# Fitting a minibinder to an SRPBCC protein

How do you cover a site where greasy side chains sit among histidines, lysines and flexible loops? A binder must bury the hydrophobic parts without stranding the polar ones. That is the problem posed by an SRPBCC domain-containing protein from Larkinella knui, paired here with a 72-residue minibinder.

Target sequence: MTPSDFTTTLLVDQSPDEVFNTINDVDRWWTENLHGTSHQLNDEFTVHFPGIHESTQKVVTLIPGQKIEWLVTESDLTRFQERQEWTGTTIQFDITSKGDKTELRFTHVGLVPDVQCYTSCTQGWTHFINGSLLHLFTTGKGNPGKSVAKSKTAMD

Starting binder: NPPSELDVRVLRSAIRFFLSFMFNPEDIRSEEDLEELREKFREYMREQIEDIVRDYNLEESFEEILEEILAQ

The two are predicted to dock like this:
Amino acid sequence: MTPSDFTTTLLVDQSPDEVFNTINDVDRWWTENLHGTSHQLNDEFTVHFPGIHESTQKVVTLIPGQKIEWLVTESDLTRFQERQEWTGTTIQFDITSKGDKTELRFTHVGLVPDVQCYTSCTQGWTHFINGSLLHLFTTGKGNPGKSVAKSKTAMD
Amino acid sequence: NPPSELDVRVLRSAIRFFLSFMFNPEDIRSEEDLEELREKFREYMREQIEDIVRDYNLEESFEEILEEILAQ
Repeated sequence: MTPSDFTTTLLVDQSPDEVFNTINDVDRWWTENLHGTSHQLNDEFTVHFPGIHESTQKVVTLIPGQKIEWLVTESDLTRFQERQEWTGTTIQFDITSKGDKTELRFTHVGLVPDVQCYTSCTQGWTHFINGSLLHLFTTGKGNPGKSVAKSKTAMD
Repeated sequence: NPPSELDVRVLRSAIRFFLSFMFNPEDIRSEEDLEELREKFREYMREQIEDIVRDYNLEESFEEILEEILAQ
């Protein structure tokens, strides 16, 4: 982690174990267009935002109630010339008790101002972490990217 | 009842995210371009946030937020 890596923090009422388990239900807060699993060490999952982003994450740290780390092994940010900028970066969730609340610190190691997608990617994380995931913790409903099944019913 | 600040926050962040990926600012050169962007964006967002807008009564907030962001 460097001072310029994107990071943001949530403070929530759920226990550390609840926060941990909810993050691992990735389709509830990030995207329903998900293939694979994230529940065990070395699990891999691919997320897909049509026309925007595809990336594969590998679970490299999984410490219940404390820490989750994903290594991004493949990426394609289709709108940018540097389409593979996420590859080799690390996505980290650090979970800490803070009195009767739980602090979640999100960090994307390697997502720094020099990368081409920085502004768009940090706006994305701001939505999915500070918006969708926080809303999921607070109300039970996130705002993940939706599956595209509806587009298949359109006439030619 | 009016939507909560958290509901509005989710909606605002969703709008910023999807706008940032849907258009290149250099392609907006007229009011006609901007109106076309609005219509395309509304159509796209229907699929992505329809449930949260409906479930939390955010239709008026959506239009207000979109115009606020586009004015920037």

All structures and effects of edits are computed predictions, not measurements. Each candidate is built from, and compared with, the best design so far: the incumbent. Residues belong to the binder unless marked as the target's.

## 1. R16L/D55A

Problem: R16 in helix 1 only brushes target Q123, and D55 in helix 2 grazes target K141. What happens when both lose their charge?

Solution: The pair is predicted to be harmful, so the starting design stays. The binder can no longer be placed reliably, which such faint original contacts do not explain.

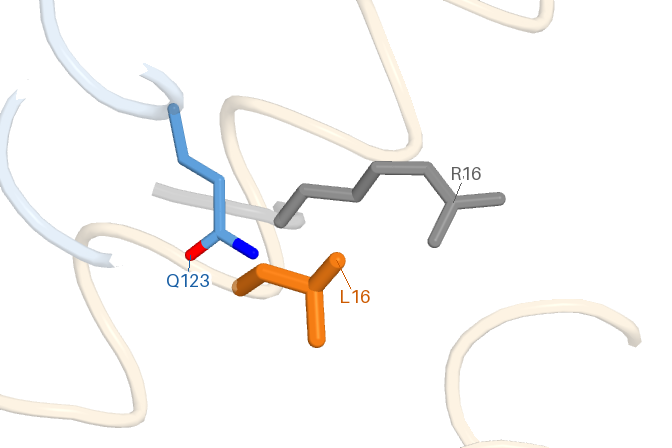
R16L beside target Q123, with the old side chain gray, the new one orange and target residues blue. Only one of the repeated predictions is pictured each time, with dashes for its possible hydrogen bonds; the text goes by what most predictions agree on, which may be fewer bonds.

## 2. R9H/V10R/F21V

Problem: In helix 1, R9 skims target N130 and L134, V10 rests on target G131 and H135, and F21 meets target I52, F80 and S120. How does replacing them fare?

Solution: This candidate is predicted to be very harmful and is dropped. No dependable binding mode emerges. A long, charged arginine may not fit valine's place, and valine may be too short to replace a ring.

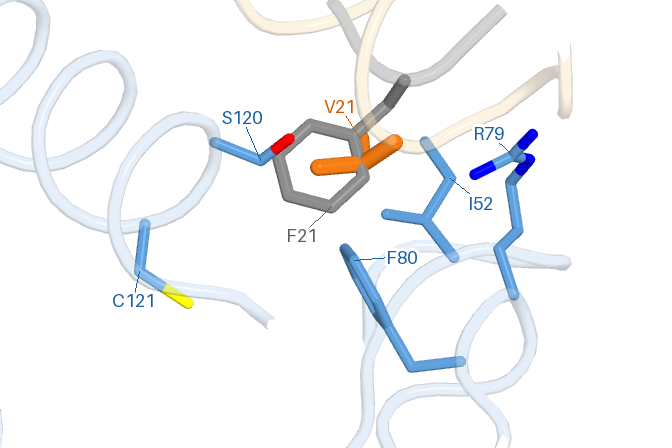
F21V with target I52, R79, F80, S120 and C121.

## 3. I52F

Problem: The binder's I52, in helix 2, lies against target N143. What does an aromatic ring do here?

Solution: I52F is predicted to be helpful and joins the incumbent. F52 keeps target N143 and also reaches target H135, probably because the ring spans more surface. V10 gains target N143, and D55 takes over from D51 in a salt bridge with target K141, while Q48 loses a backbone hydrogen bond to target K146.

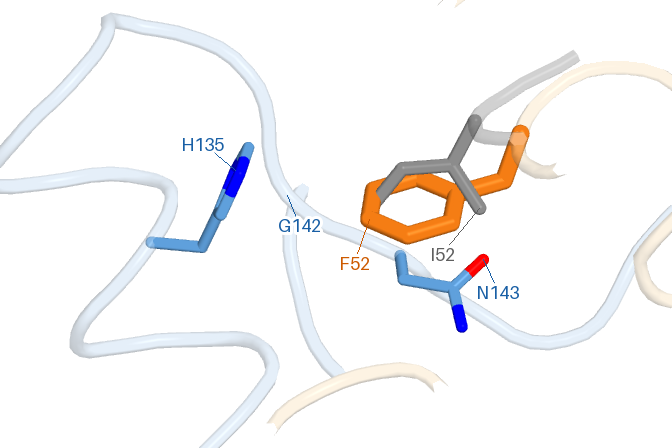
I52F with target H135, G142 and N143.

## 4. F21I/E47M/F52L

Problem: F21 nestles among target I52, L77, F80, S120 and C121. In helix 2, E47 grazes target K146, and F52 covers target H135 and N143. Can nonaromatic hydrophobes stand in?

Solution: Together they are predicted to be harmful, and the incumbent holds. I21 retains only target I52, and L52 hardly reaches its neighbors, though M47 finds target V148. Lost aromatic packing is a likely cause.

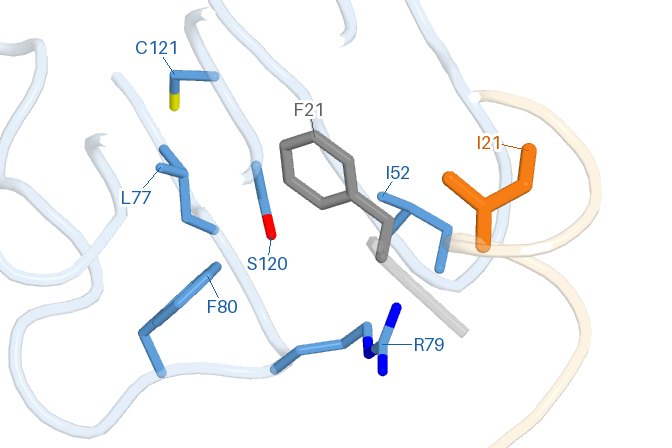
F21I with target I52, L77, R79, F80, S120 and C121.

## 5. V10N/R16Q/Q48K

Problem: V10 sits against target G131, H135 and N143, R16 brushes target Q123, and Q48 in helix 2 hydrogen-bonds to the backbone of target K146. What follows from these polar replacements?

Solution: The set is discarded, as it is predicted to be strongly harmful. The binder's placement becomes uncertain. Burying asparagine may be costly, and K48 may repel target K146.

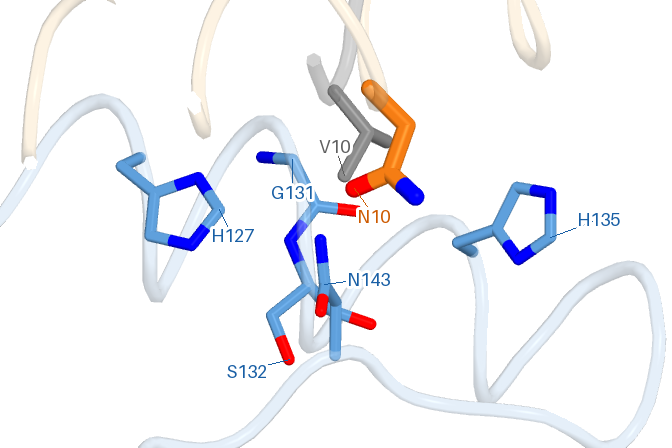
V10N with target H127, G131, S132, H135 and N143.

## 6. S20E/I49Y

Problem: S20 in helix 1 hydrogen-bonds to target Q123 and, through backbone, target R79 and S120. I49 in helix 2 touches target N143. Is there room for larger residues?

Solution: Enlarging both is predicted to be very harmful, and neither edit stays. No convincing complex forms in the model, perhaps because one or both side chains crowd the interface.

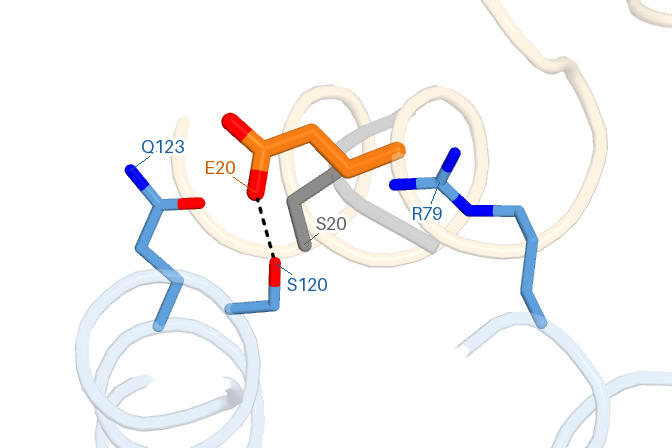
S20E with target R79, S120 and Q123.

## 7. A14L/D55Q

Problem: A14 in helix 1 meets target H127 through packing and a backbone hydrogen bond, while D55 pairs with target K141. What do longer side chains change?

Solution: They are predicted to be highly harmful and are set aside. Yet L14 keeps alanine's contacts, and Q55 still touches and hydrogen-bonds to target K141. The contacts leave the size of the drop unexplained, although crowding by leucine is possible.

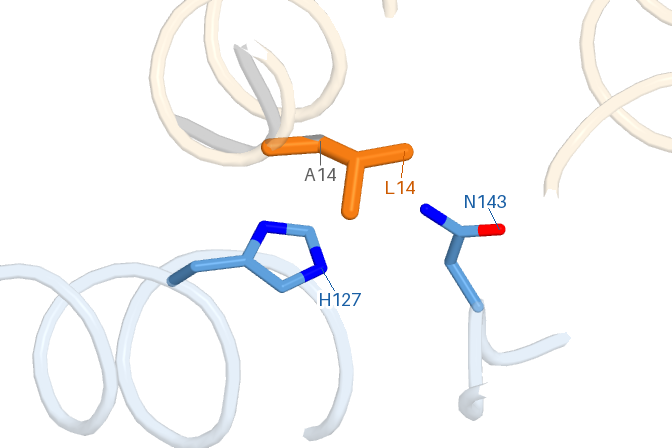
A14L with target H127 and N143.

## 8. D55T

Problem: D55 forms a salt bridge with target K141. What if it becomes a neutral threonine?

Solution: The edit is predicted to be harmless, leaving things about level, so the incumbent keeps D55. T55 scarcely reaches target K141, but D51 resumes its salt bridge there and plausibly compensates.

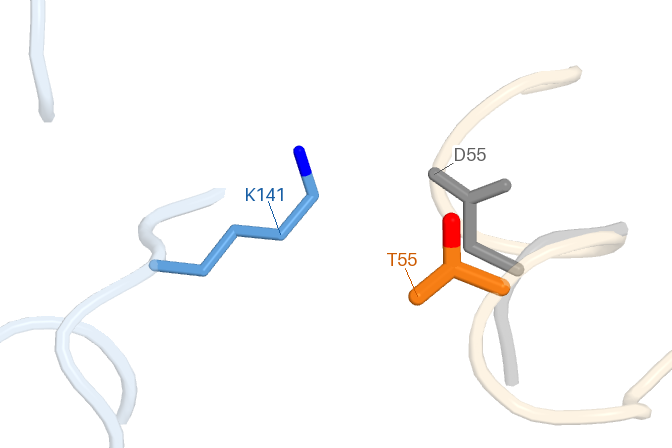
D55T with target K141.

## 9. F17I/F52L

Problem: F17 in helix 1 lies on target F49, G124 and F128, and F52 on target H135 and N143. Can branched side chains do the same jobs?

Solution: Swapping both rings is predicted to be very harmful, and the incumbent remains. The binder has no reliable position. Candidate 4 kept one despite F52L, which hints that F17's flat ring matters, without isolating it.

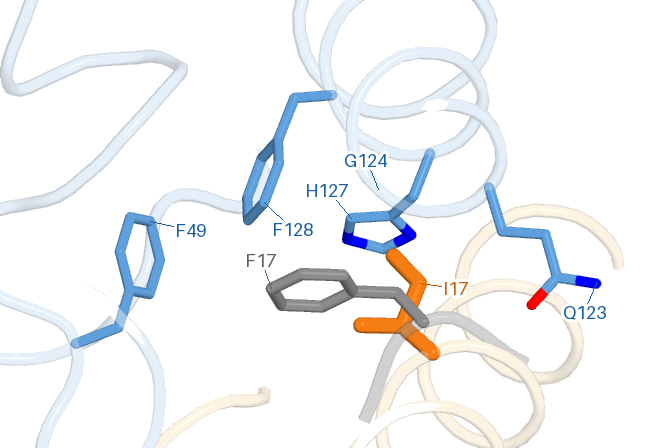
F17I with target F49, Q123, G124, H127 and F128.

## 10. F18L

Problem: F18 in helix 1 leans on target I52. How does leucine compare?

Solution: F18L is predicted to be harmless, but with no real gain it is not adopted. L18 only grazes target I52. F17 gains target H127, while V10 loses target N143 and Q48 its hydrogen bond to target K146. Close packing at position 18 seems dispensable.

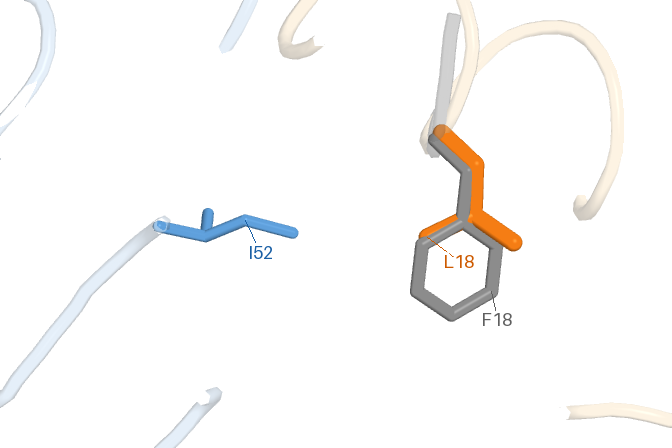
F18L with target I52.

## 11. L6R/S20Y/Q48D

Problem: L6, early in helix 1, contacts target L134, H135 and T138. S20 bonds with target R79, S120 and Q123, and Q48 with the backbone of target K146. How are new charges and a ring received?

Solution: The combination is predicted to be severely harmful and goes no further. Its docking is unresolved. Arginine may suit leucine's partly greasy patch poorly, and tyrosine may overfill serine's space.

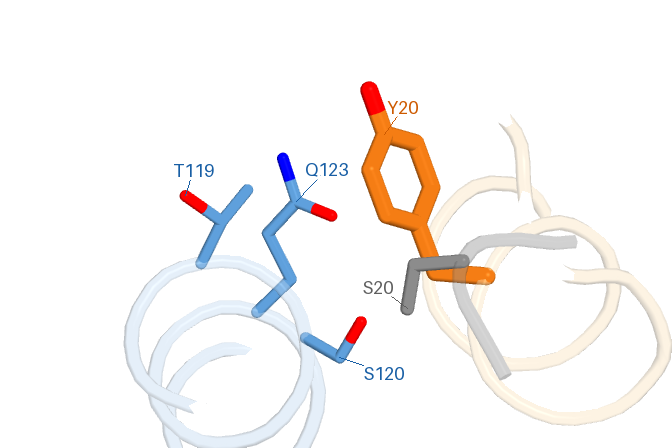
S20Y with target T119, S120 and Q123.

## 12. L6I/D55F/Y56L

Problem: L6 touches target L134, H135 and T138, D55 pairs with target K141, and neighboring Y56 lies against target H135 and K141. What does a more hydrophobic set do?

Solution: These edits are predicted to be very harmful, leaving the incumbent in place. The model gives no trustworthy arrangement. Reshaping L6 and Y56 together may disrupt packing around target H135.

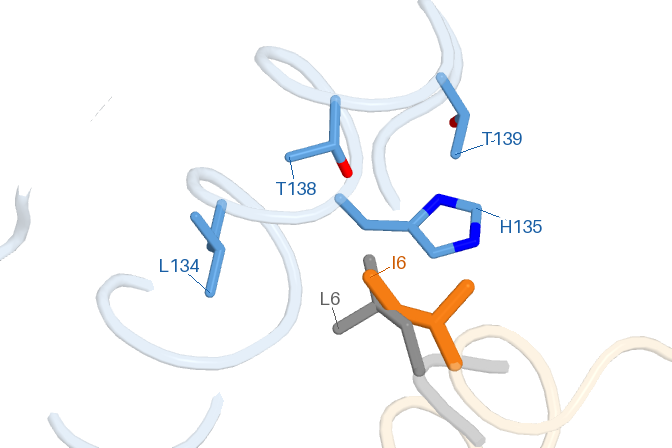
L6I with target L134, H135, T138 and T139.

## 13. M22L/L37F

Problem: M22 in helix 1 skims target R79, and L37 in helix 2 has no steady target contact. Does changing their shapes matter?

Solution: The pair is predicted to be very helpful, and both edits enter the incumbent. L22 meets target I52 and M155, and F37 and F41 also gather on target M155. E47 gains hydrogen bonds to the backbone of target K152 and T153, as Q48 loses its bond to target K146. Together the edits appear to make a hydrophobic seat for the target's C-terminal tail.

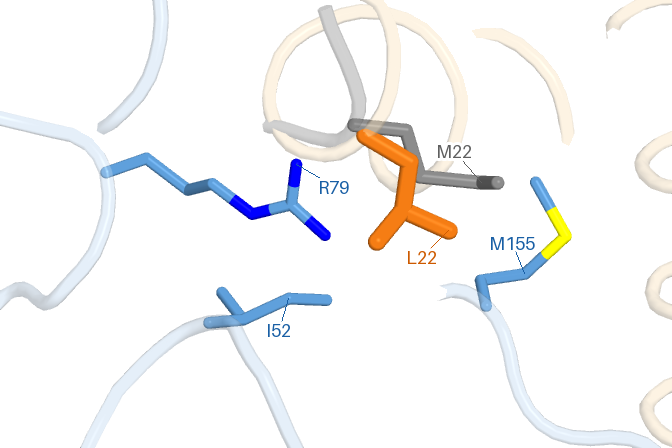
M22L with target I52, R79 and M155.

## 14. S13K/Q48Y/I49T

Problem: S13 in helix 1 touches and hydrogen-bonds to target H127. Q48 lightly contacts target K146 and S151, and I49 grazes target N143. What comes of changing all three?

Solution: The result is predicted to be strongly harmful and is not kept. The binder cannot be positioned with confidence. Lysine may be too long to reproduce serine's close hydrogen bond, though the other edits could contribute.

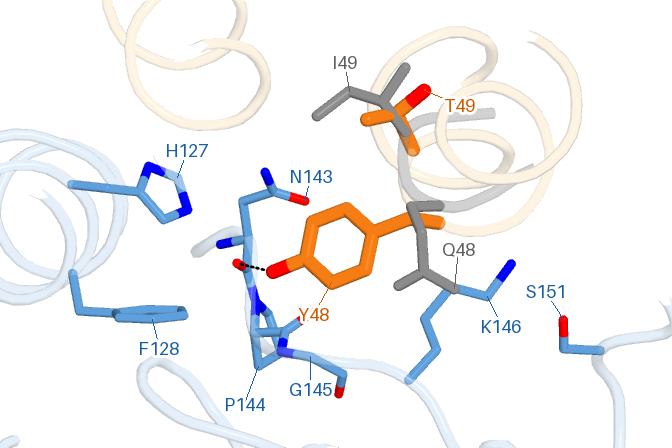
Q48Y/I49T with target H127, F128, N143, P144, G145, K146 and S151.

## 15. F18Y/E43A/E47D

Problem: F18 touches target I52, and E43 in helix 2 touches target T153. E47 lies along target S151, K152 and T153, hydrogen-bonding to the latter two. What do an added hydroxyl and two shorter side chains bring?

Solution: This candidate is predicted to be helpful and becomes the incumbent. Y18 keeps target I52, while A43 nearly lets go of target T153. D47 preserves glutamate's hydrogen bonds, and both D47 and E50 gain salt bridges with target K146. Y44 shifts from target T153 to A154, and F41 leaves target M155. Better charge pairing may explain the gain, but no edit is tested alone.

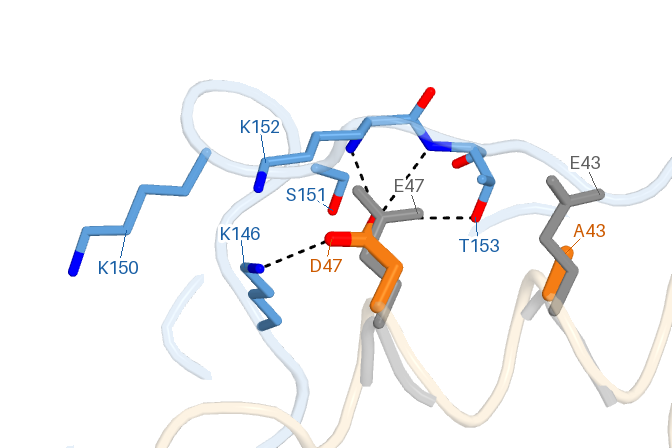
E43A/E47D with target K146, K150, S151, K152 and T153.

## 16. K40R/Q48E

Problem: In helix 2, K40 rests against target M155, and Q48 hydrogen-bonds to target S151. How do close chemical relatives fare?

Solution: They are predicted to be harmful, so the incumbent stands. R40 keeps target M155, E48 bonds to the backbone of target K146 instead, and F52 regains target N143. However, Y44 loses target A154 and D47 loses a hydrogen bond to target T153, suggesting a less favorable fit along the tail.

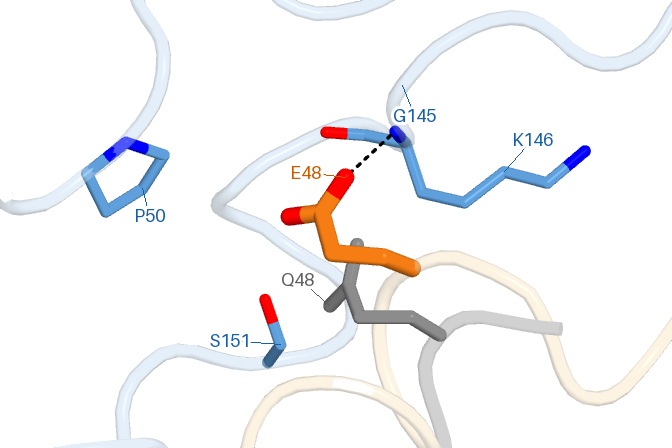
Q48E with target P50, G145, K146 and S151.

## What this target wants

The best design is candidate 15, which carries F18Y/M22L/L37F/E43A/E47D/I52F. It is predicted to be far better than the start, with a confidently modelled interface.

Final binder: NPPSELDVRVLRSAIRFYLSFLFNPEDIRSEEDLEEFREKFRAYMRDQIEDFVRDYNLEESFEEILEEILAQ

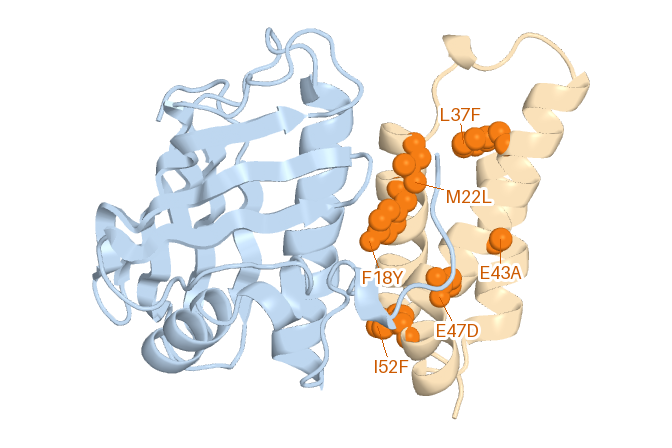
The final complex, with the target pale blue, the binder pale orange and side chains that differ from the start as orange spheres.

On helix 1, the predictions favor aliphatic L6 and V10 near target H135, small S13 and A14 against target H127, and a small polar S20 by target Q123. They also favor rings at F17 and F21, facing the target's F49, I52, F80 and F128. These preferences are inferred from grouped edits, so each is tentative.

On helix 2, the clearest preference is for aromatic F52 against target H135, beside Y56. The largest predicted gain comes from hydrophobic L22 and F37 together, where both helices meet target M155. Acidic D47 and E50 complement the target's K146 and K152.

Position 18 tolerates leucine and position 55 threonine. Elsewhere, the predictions favor avoiding combinations that shrink the interface rings, put polar or charged groups at positions 6 and 10, or add bulk at 13, 14 and 20.